# Nanobody design against a bacterial oxygenase ferredoxin

The target is the ferredoxin subunit of a bacterial non-heme iron oxygenase, a type of small protein that carries electrons.

Target sequence: MANFVKVATHGELKPGEGKSLLVENVPIALFYVGDKYYAIEDTCCHRGGPLGEGSVDGLSVACPWHGWEFDLVTGECRTNPGARQRTYEVKVEGNDILVGLE

Starting nanobody (VHH): DVQLVESGGGSVQAGGSLRLSCAASGRSLDDLIMAWFRQAPGKEREFVVAILELRGLTSYADSVKGRFTISVDNAKDTVYLQMNSLKPEDTAVYYCAARSYRDRGTRDFDYWGLGTQVTVSS

A model of the two together, with the target as the first chain:
Amino acid sequence: MANFVKVATHGELKPGEGKSLLVENVPIALFYVGDKYYAIEDTCCHRGGPLGEGSVDGLSVACPWHGWEFDLVTGECRTNPGARQRTYEVKVEGNDILVGLE
Amino acid sequence: DVQLVESGGGSVQAGGSLRLSCAASGRSLDDLIMAWFRQAPGKEREFVVAILELRGLTSYADSVKGRFTISVDNAKDTVYLQMNSLKPEDTAVYYCAARSYRDRGTRDFDYWGLGTQVTVSS
Repeated sequence: MANFVKVATHGELKPGEGKSLLVENVPIALFYVGDKYYAIEDTCCHRGGPLGEGSVDGLSVACPWHGWEFDLVTGECRTNPGARQRTYEVKVEGNDILVGLE
Repeated sequence: DVQLVESGGGSVQAGGSLRLSCAASGRSLDDLIMAWFRQAPGKEREFVVAILELRGLTSYADSVKGRFTISVDNAKDTVYLQMNSLKPEDTAVYYCAARSYRDRGTRDFDYWGLGTQVTVSS
């Protein structure tokens, strides 16, 4: 059911790095941590800051605007329990990094 | 509360160029993801390009990469689509669309223009 879209090529992100992307019309933050890719909604649920430009620490990212912290696996906010970013499935096919939009 | 008006459509021979405009009113482009979609007769509407100008982010459909360029004039609240190297397959009604970049959990656009016809002949 998911519509997978190529968003990046392996090697574009260094380990521990995140990037804000527009995938078709969806802002998505893509992260490369521990040899795996994670994708979450880029627009921070607090005030709209770009999570892909945030500080990454382990499997957590802090929004660059107000420092709300989100788990890259679950999208759950540590700073405000009950808040959550949508997560997206990521596939790696050869060198292509794909994100499922559905 | 957002109105979108397209212009710049027309007929051109294959290999030619056209520039579409989409004038937005009611809200700042900073709050919006702007997009172009197109629909050829008998086909489903398809995504062409989107821009989130506030973040400097763009996304192009594979079929138009390298040929089409989206840009924004914030002073005029206008989005442009420069279409180069046009092919007969690009013939369609082109629609400007907008949604709030803060809308989450959906890919749906809330605001649509009426469309402008682009015809590319061999």

The site centers on the target's Ser20 to Pro27, two strand segments joined by a turn at Glu24 and Asn25, and extends to the stretch from Glu41 to Pro50. Numbering is sequential along each chain and follows no antibody scheme. All structures and binding effects described here are computed, and none is measured.

Each candidate is compared with the parent sequence, the best design up to that point. Every change is made in the nanobody.

## Ile33Val

Ile33Val in CDR1 is predicted to diminish binding. Isoleucine rests against the target's Asn25 and Pro27, while valine, a carbon shorter, reaches only Asn25. The nanobody's Arg99 also loses its hydrogen bond to the Asn25 side chain. Isoleucine's extra reach probably helps span this patch, and it stays.

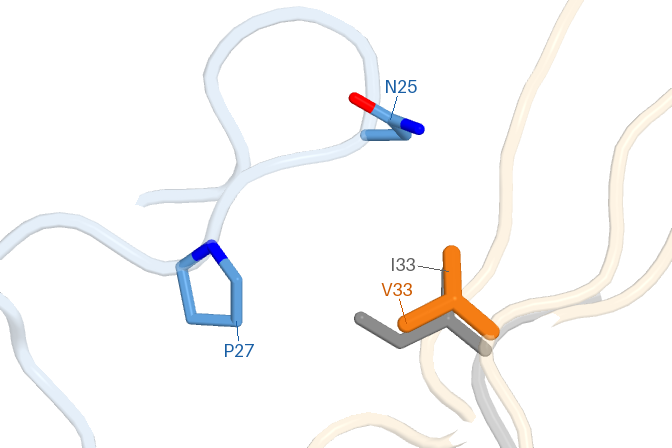
Ile33Val beside Asn25 and Pro27, with the old side chain in gray, the new one in orange and target residues in blue. These views use one predicted model apiece and draw its polar contacts as dashes; a bond that most other predictions lack is treated as absent in the text.

## Ile51Gly and Phe109Leu

With Ile51Gly in CDR2 and Phe109Leu in CDR3, predicted affinity falls sharply. In the parent, Ile51 only grazes the target's Leu22, and Phe109 lies against its Asn25. The candidate has no reliable pose, so new contacts cannot be read. Glycine may remove internal support for CDR2, but the two effects cannot be separated. Both changes are dropped.

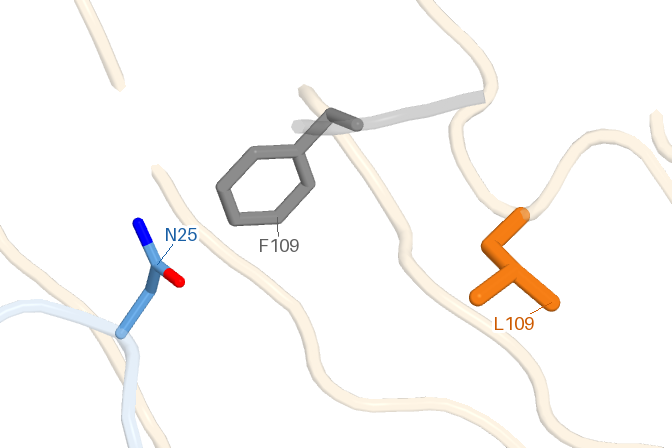
Phe109Leu near the target's Asn25, with the candidate laid onto the parent's pose.

## Leu52Tyr

Leu52Tyr in CDR2 makes a poorer predicted binder. Leucine lightly touches the target's Leu22 and Pro27, whereas tyrosine brushes only Leu22. Hydrogen bonds from the nanobody's Arg55 to the target's Gly48 backbone and from Arg99 to the Asn25 side chain disappear. The larger ring may disturb its neighbors, and leucine is retained.

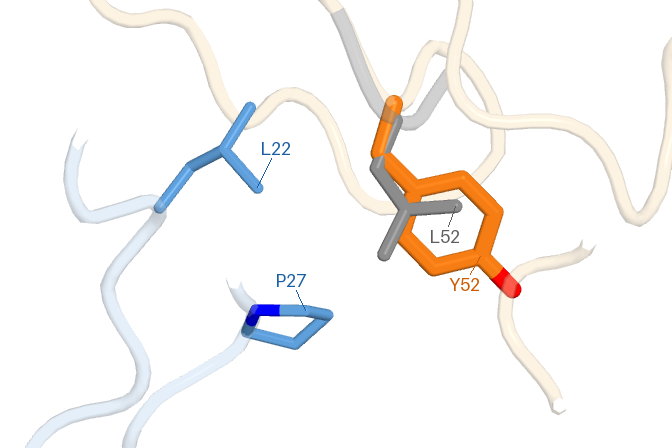
Leu52Tyr with the target's Leu22 and Pro27.

## Leu57Tyr and Arg99Val

Combining Leu57Tyr in CDR2 with Arg99Val in CDR3 is predicted to diminish binding greatly. The parent's Leu57 lies along the target's Ser20, Leu21 and Leu22, and its Arg99 hydrogen-bonds to the backbone and side chain of Asn25. Valine's side chain cannot form such bonds, which may contribute, but the pose is too uncertain to show either change's effect. Neither is kept.

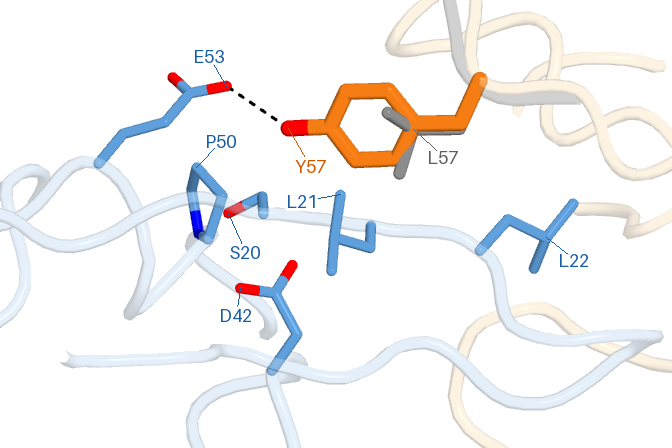
Leu57Tyr among the target's Ser20, Leu21, Leu22, Asp42, Pro50 and Glu53.

## Ser59Thr

Predicted affinity falls with Ser59Thr in CDR2. Both side chains contact the target's Leu22 and Glu24, but only serine hydrogen-bonds to the Glu24 backbone. The nanobody's Arg99 again loses its bond to the Asn25 side chain. The position seems to need a small, precisely placed hydroxyl, which threonine's added methyl may displace. Serine stays.

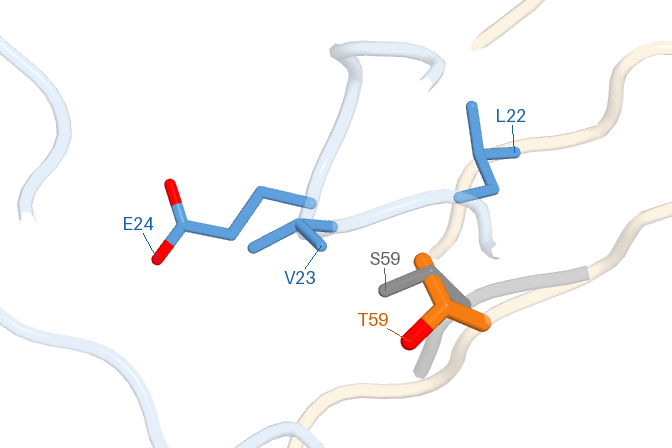
Ser59Thr beside the target's Leu22, Val23 and Glu24.

## Arg99Met and Arg104Lys

The candidate with Arg99Met and Arg104Lys, both in CDR3, is a much poorer predicted binder. Met99 touches the target's Asn25 without arginine's hydrogen bonds. Arg104 sits against the target's Glu41 and Cys45, while lysine merely skims Cys45. Elsewhere, the nanobody's Ala50 leaves Asn25 and its Arg102 loses a hydrogen bond to the target's Arg47 backbone. Either change could be responsible, and both are discarded.

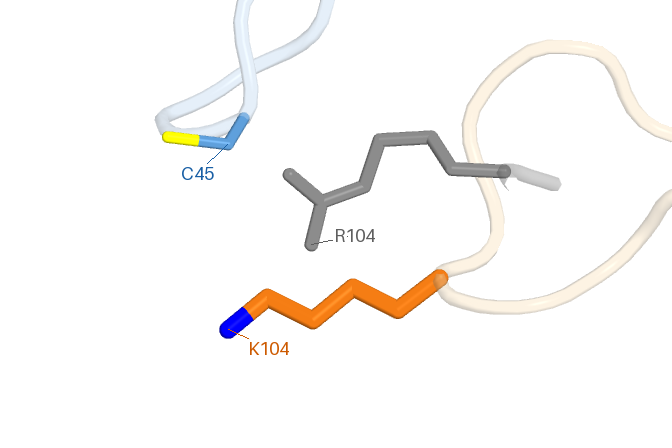
Arg104Lys near the target's Cys45, with the parent laid onto the candidate's pose.

## Phe109Tyr

Phe109Tyr is predicted to diminish binding. Either ring packs against the target's Asn25, but with tyrosine that residue loses its contact with the nanobody's Ala50 and its side-chain hydrogen bond with Arg99. The added hydroxyl gains no partner on the target and may unsettle the packing around Asn25. The parent sequence is unchanged.

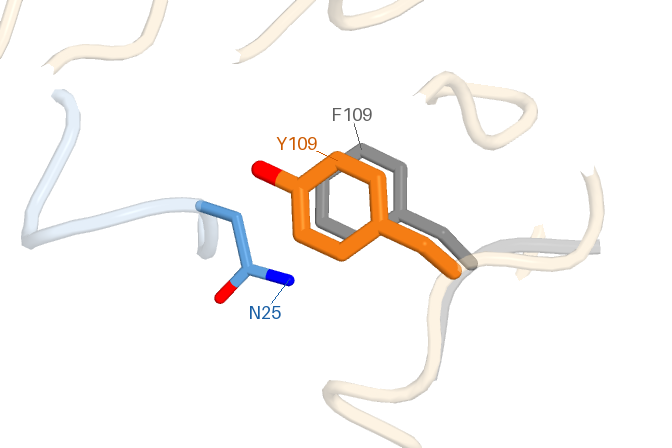
Phe109Tyr next to the target's Asn25.

## Ile33Tyr and Phe109Leu

Ile33Tyr together with Phe109Leu brings a steep fall in predicted affinity. Tyr33 keeps the target's Pro27, reaches Leu22 and hydrogen-bonds to Thr43, but gives up Asn25. Leu109 has only a glancing contact with Asn25, and Arg99 loses its bond to that side chain.

The nanobody's Arg104 gains a hydrogen bond to the Thr43 backbone, while its Leu57 leaves the target's Leu21. The gains apparently cannot offset the looser enclosure of Asn25, and the pair is dropped.

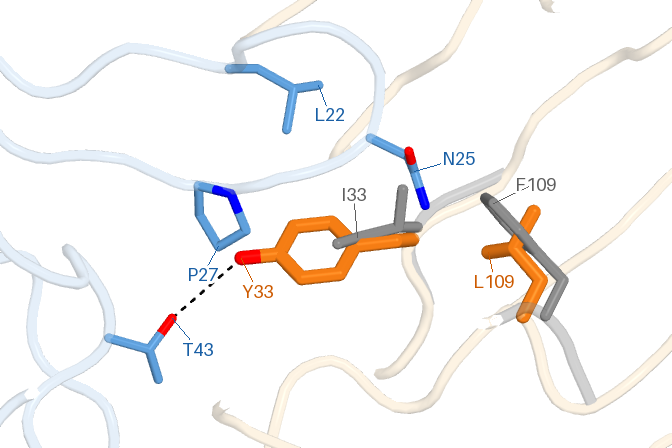
Ile33Tyr and Phe109Leu with the target's Leu22, Asn25, Pro27 and Thr43.

## Leu57Val

Leu57Val leaves predicted affinity about level. Valine keeps the target's Leu21 and Leu22 but loses Ser20. Meanwhile, the nanobody's Leu52 settles against Leu22 and Pro27, and the backbone of its Tyr101 hydrogen-bonds to the target's Thr43. These shifts may compensate for the shorter side chain. With no clear gain, leucine stays.

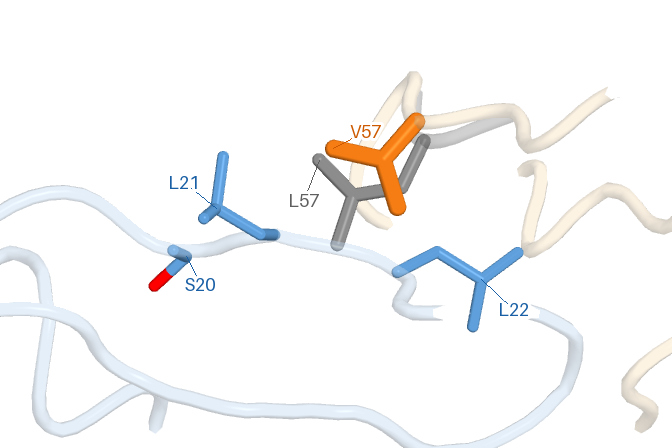
Leu57Val along the target's Ser20, Leu21 and Leu22.

## Tyr101Arg and Phe109Met

Tyr101Arg and Phe109Met, both in CDR3, are together predicted to boost binding. Tyr101 packs against the target's Thr43, which arginine only brushes, and Met109 preserves the contact with Asn25. Hydrogen bonds from the nanobody's Arg99 to the Asn25 side chain and from Arg102 to the target's Arg47 backbone are lost.

The contacts do not explain the gain, and neither change can be credited alone. The result does suggest that the bond to the Asn25 side chain is dispensable. This candidate becomes the parent sequence.

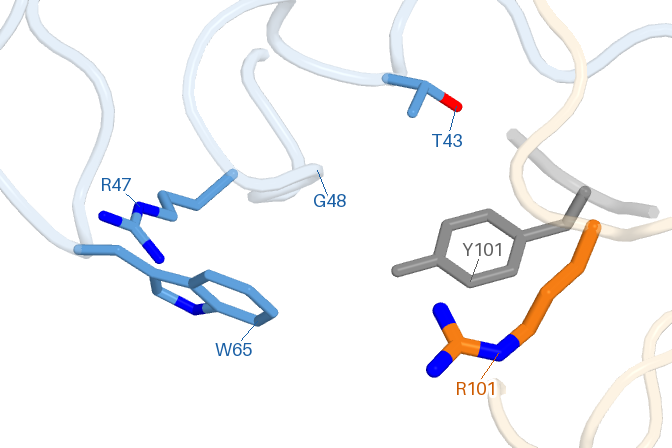
Tyr101Arg near the target's Thr43, Arg47, Gly48 and Trp65.

## Arg55Phe

Predicted affinity rises with Arg55Phe in CDR2. In the current parent, arginine hydrogen-bonds to the target's Ser20, forms salt bridges with Asp42 and Glu53, and contacts Pro50. Phenylalanine gives up the polar interactions and packs against Pro50 and Trp65. The nanobody's Leu57 gains contact with Ser20, and its Arg101 hydrogen-bonds to the target's Gly48 backbone.

Surface salt bridges compete with water, so covering the nonpolar proline and tryptophan rings is plausibly worth more here. Phe55 is carried forward.

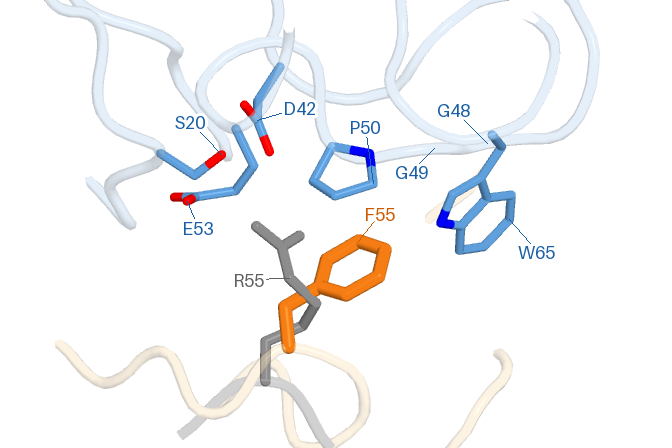
Arg55Phe among the target's Ser20, Asp42, Gly48, Gly49, Pro50, Glu53 and Trp65.

## Ile51Glu and Ser59His

Ile51Glu with Ser59His yields a far poorer predicted binder. The parent's Ile51 has little contact beyond a light touch on the target's Leu22, while Ser59 fits against Leu22 and Glu24 and bonds to the Glu24 backbone. No dependable pose emerges for the candidate. A charge at 51 could disturb CDR2, or histidine could be too bulky at 59. Neither change is retained.

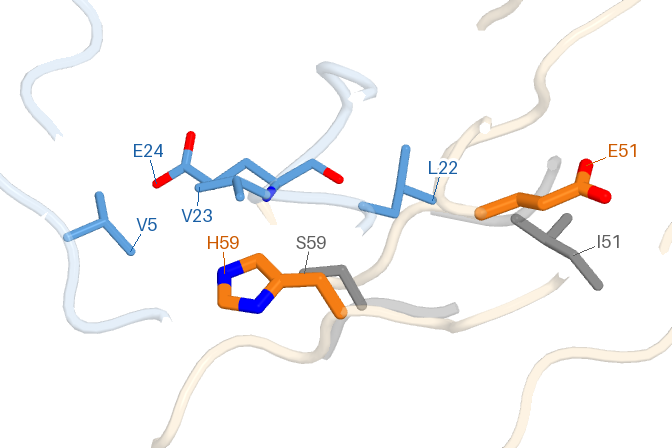
Ser59His and Ile51Glu with the target's Val5, Leu22, Val23 and Glu24, the candidate laid onto the parent's pose.

## Ser100Asp and Arg102Leu

The CDR3 pair Ser100Asp and Arg102Leu gives a better predicted binder. Position 100 makes no lasting target contact with either side chain. Arg102 lies against the target's Arg47, whereas leucine lightly touches Thr43, Arg47 and Gly48. The nanobody's Arg104 loses a hydrogen bond to the target's Arg84 backbone.

The contacts alone offer little explanation. Lowering the loop's positive charge near Arg47 may ease repulsion, and either change could contribute. Both enter the parent sequence.

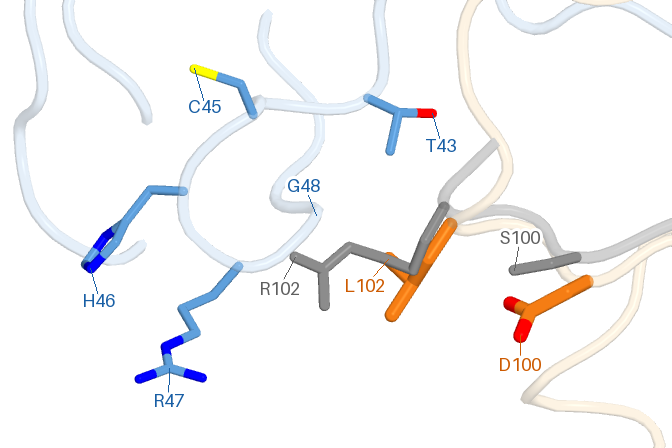
Arg102Leu and Ser100Asp with the target's Thr43, Cys45, His46, Arg47 and Gly48.

## Arg104Thr

Arg104Thr makes little difference to predicted binding. Arginine forms a salt bridge with the target's Glu41 and packs against Thr43 and Cys45. Threonine still touches Glu41 and Thr43, but loses the salt bridge and Cys45, suggesting that these add little overall. The parent keeps arginine.

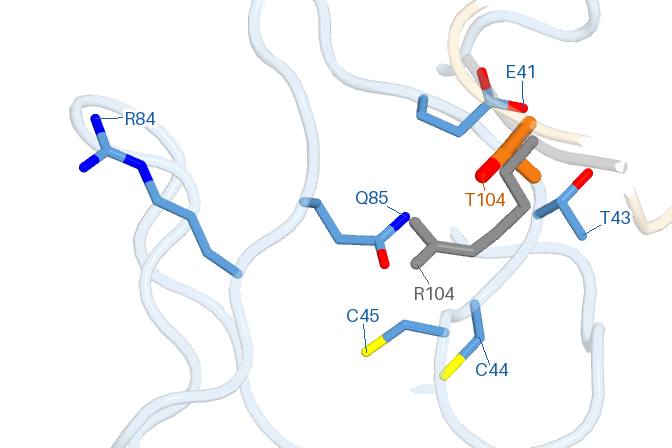
Arg104Thr near the target's Glu41, Thr43, Cys44, Cys45, Arg84 and Gln85.

## Ser59Leu

Ser59Leu is predicted to diminish binding severely. Serine now hydrogen-bonds to the target's backbone at Leu22 and Glu24. Leucine packs against Leu22, Val23 and Glu24 but cannot make those bonds. As with threonine, a larger side chain seems a poor substitute for serine's well-placed hydroxyl, so serine remains.

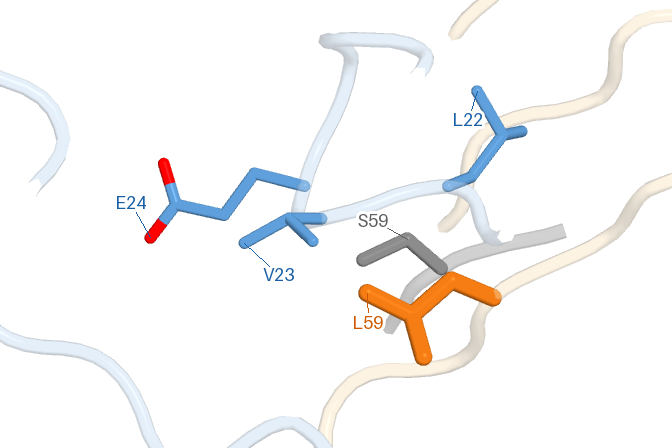
Ser59Leu beside the target's Leu22, Val23 and Glu24.

## Phe55Ser and Leu57Arg

Predicted affinity falls a long way with Phe55Ser and Leu57Arg. In the parent, Phe55 covers the target's Pro50 and Trp65, and Leu57 covers Ser20 to Leu22. The candidate cannot be placed with confidence. Making both positions polar probably removes useful nonpolar packing, though their separate effects are unknown. Both changes are dropped.

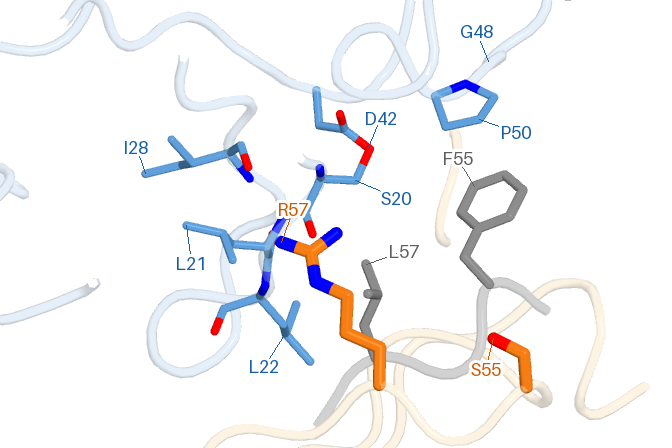
Leu57Arg and Phe55Ser with the target's Ser20, Leu21, Leu22, Ile28, Asp42, Gly48 and Pro50, the candidate laid onto the parent's pose.

## The resulting design

The best design carries Arg55Phe, Ser100Asp, Tyr101Arg, Arg102Leu and Phe109Met. It is a far better predicted binder than the starting nanobody, and its interface is modelled with confidence.

Final sequence: DVQLVESGGGSVQAGGSLRLSCAASGRSLDDLIMAWFRQAPGKEREFVVAILELFGLTSYADSVKGRFTISVDNAKDTVYLQMNSLKPEDTAVYYCAARDRLDRGTRDMDYWGLGTQVTVSS

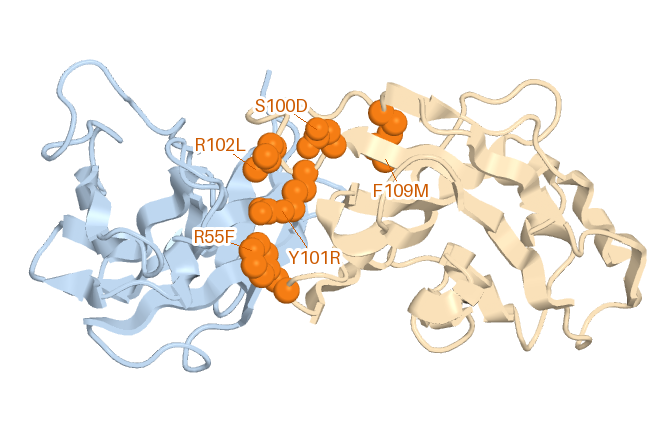
The final complex, with the target in pale blue, the nanobody in pale orange and side chains that differ from the start as orange spheres.

## What this target wants from a binder

The predictions favor a close fit around the target's Glu24 and Asn25. The nanobody's Ile33, Ala50 and Met109 pack against Asn25, while Arg99 bonds to its backbone. Framework Phe47 contacts Glu24 and Arg107 forms a salt bridge with it, although these positions, like Ala50, are never varied. Position 59 favors serine, small and able to hydrogen-bond to the target's backbone.

Nearby, the predictions favor nonpolar side chains in CDR2: phenylalanine at 55 against the target's Pro50 and Trp65, leucine or valine at 57 along Leu21 and Leu22, and leucine at 52 beside Pro27. In CDR3, Arg101 with Met109 and Asp100 with Leu102 are supported only as pairs, and position 104 accepts arginine or threonine.

The predictions argue against enlarging Ser59, shortening Ile33, or placing tyrosine at 52 or 109. Replacing Ile51 or Arg99, putting leucine at 109, and making 55 and 57 polar together also look risky, though that evidence comes only from combined changes.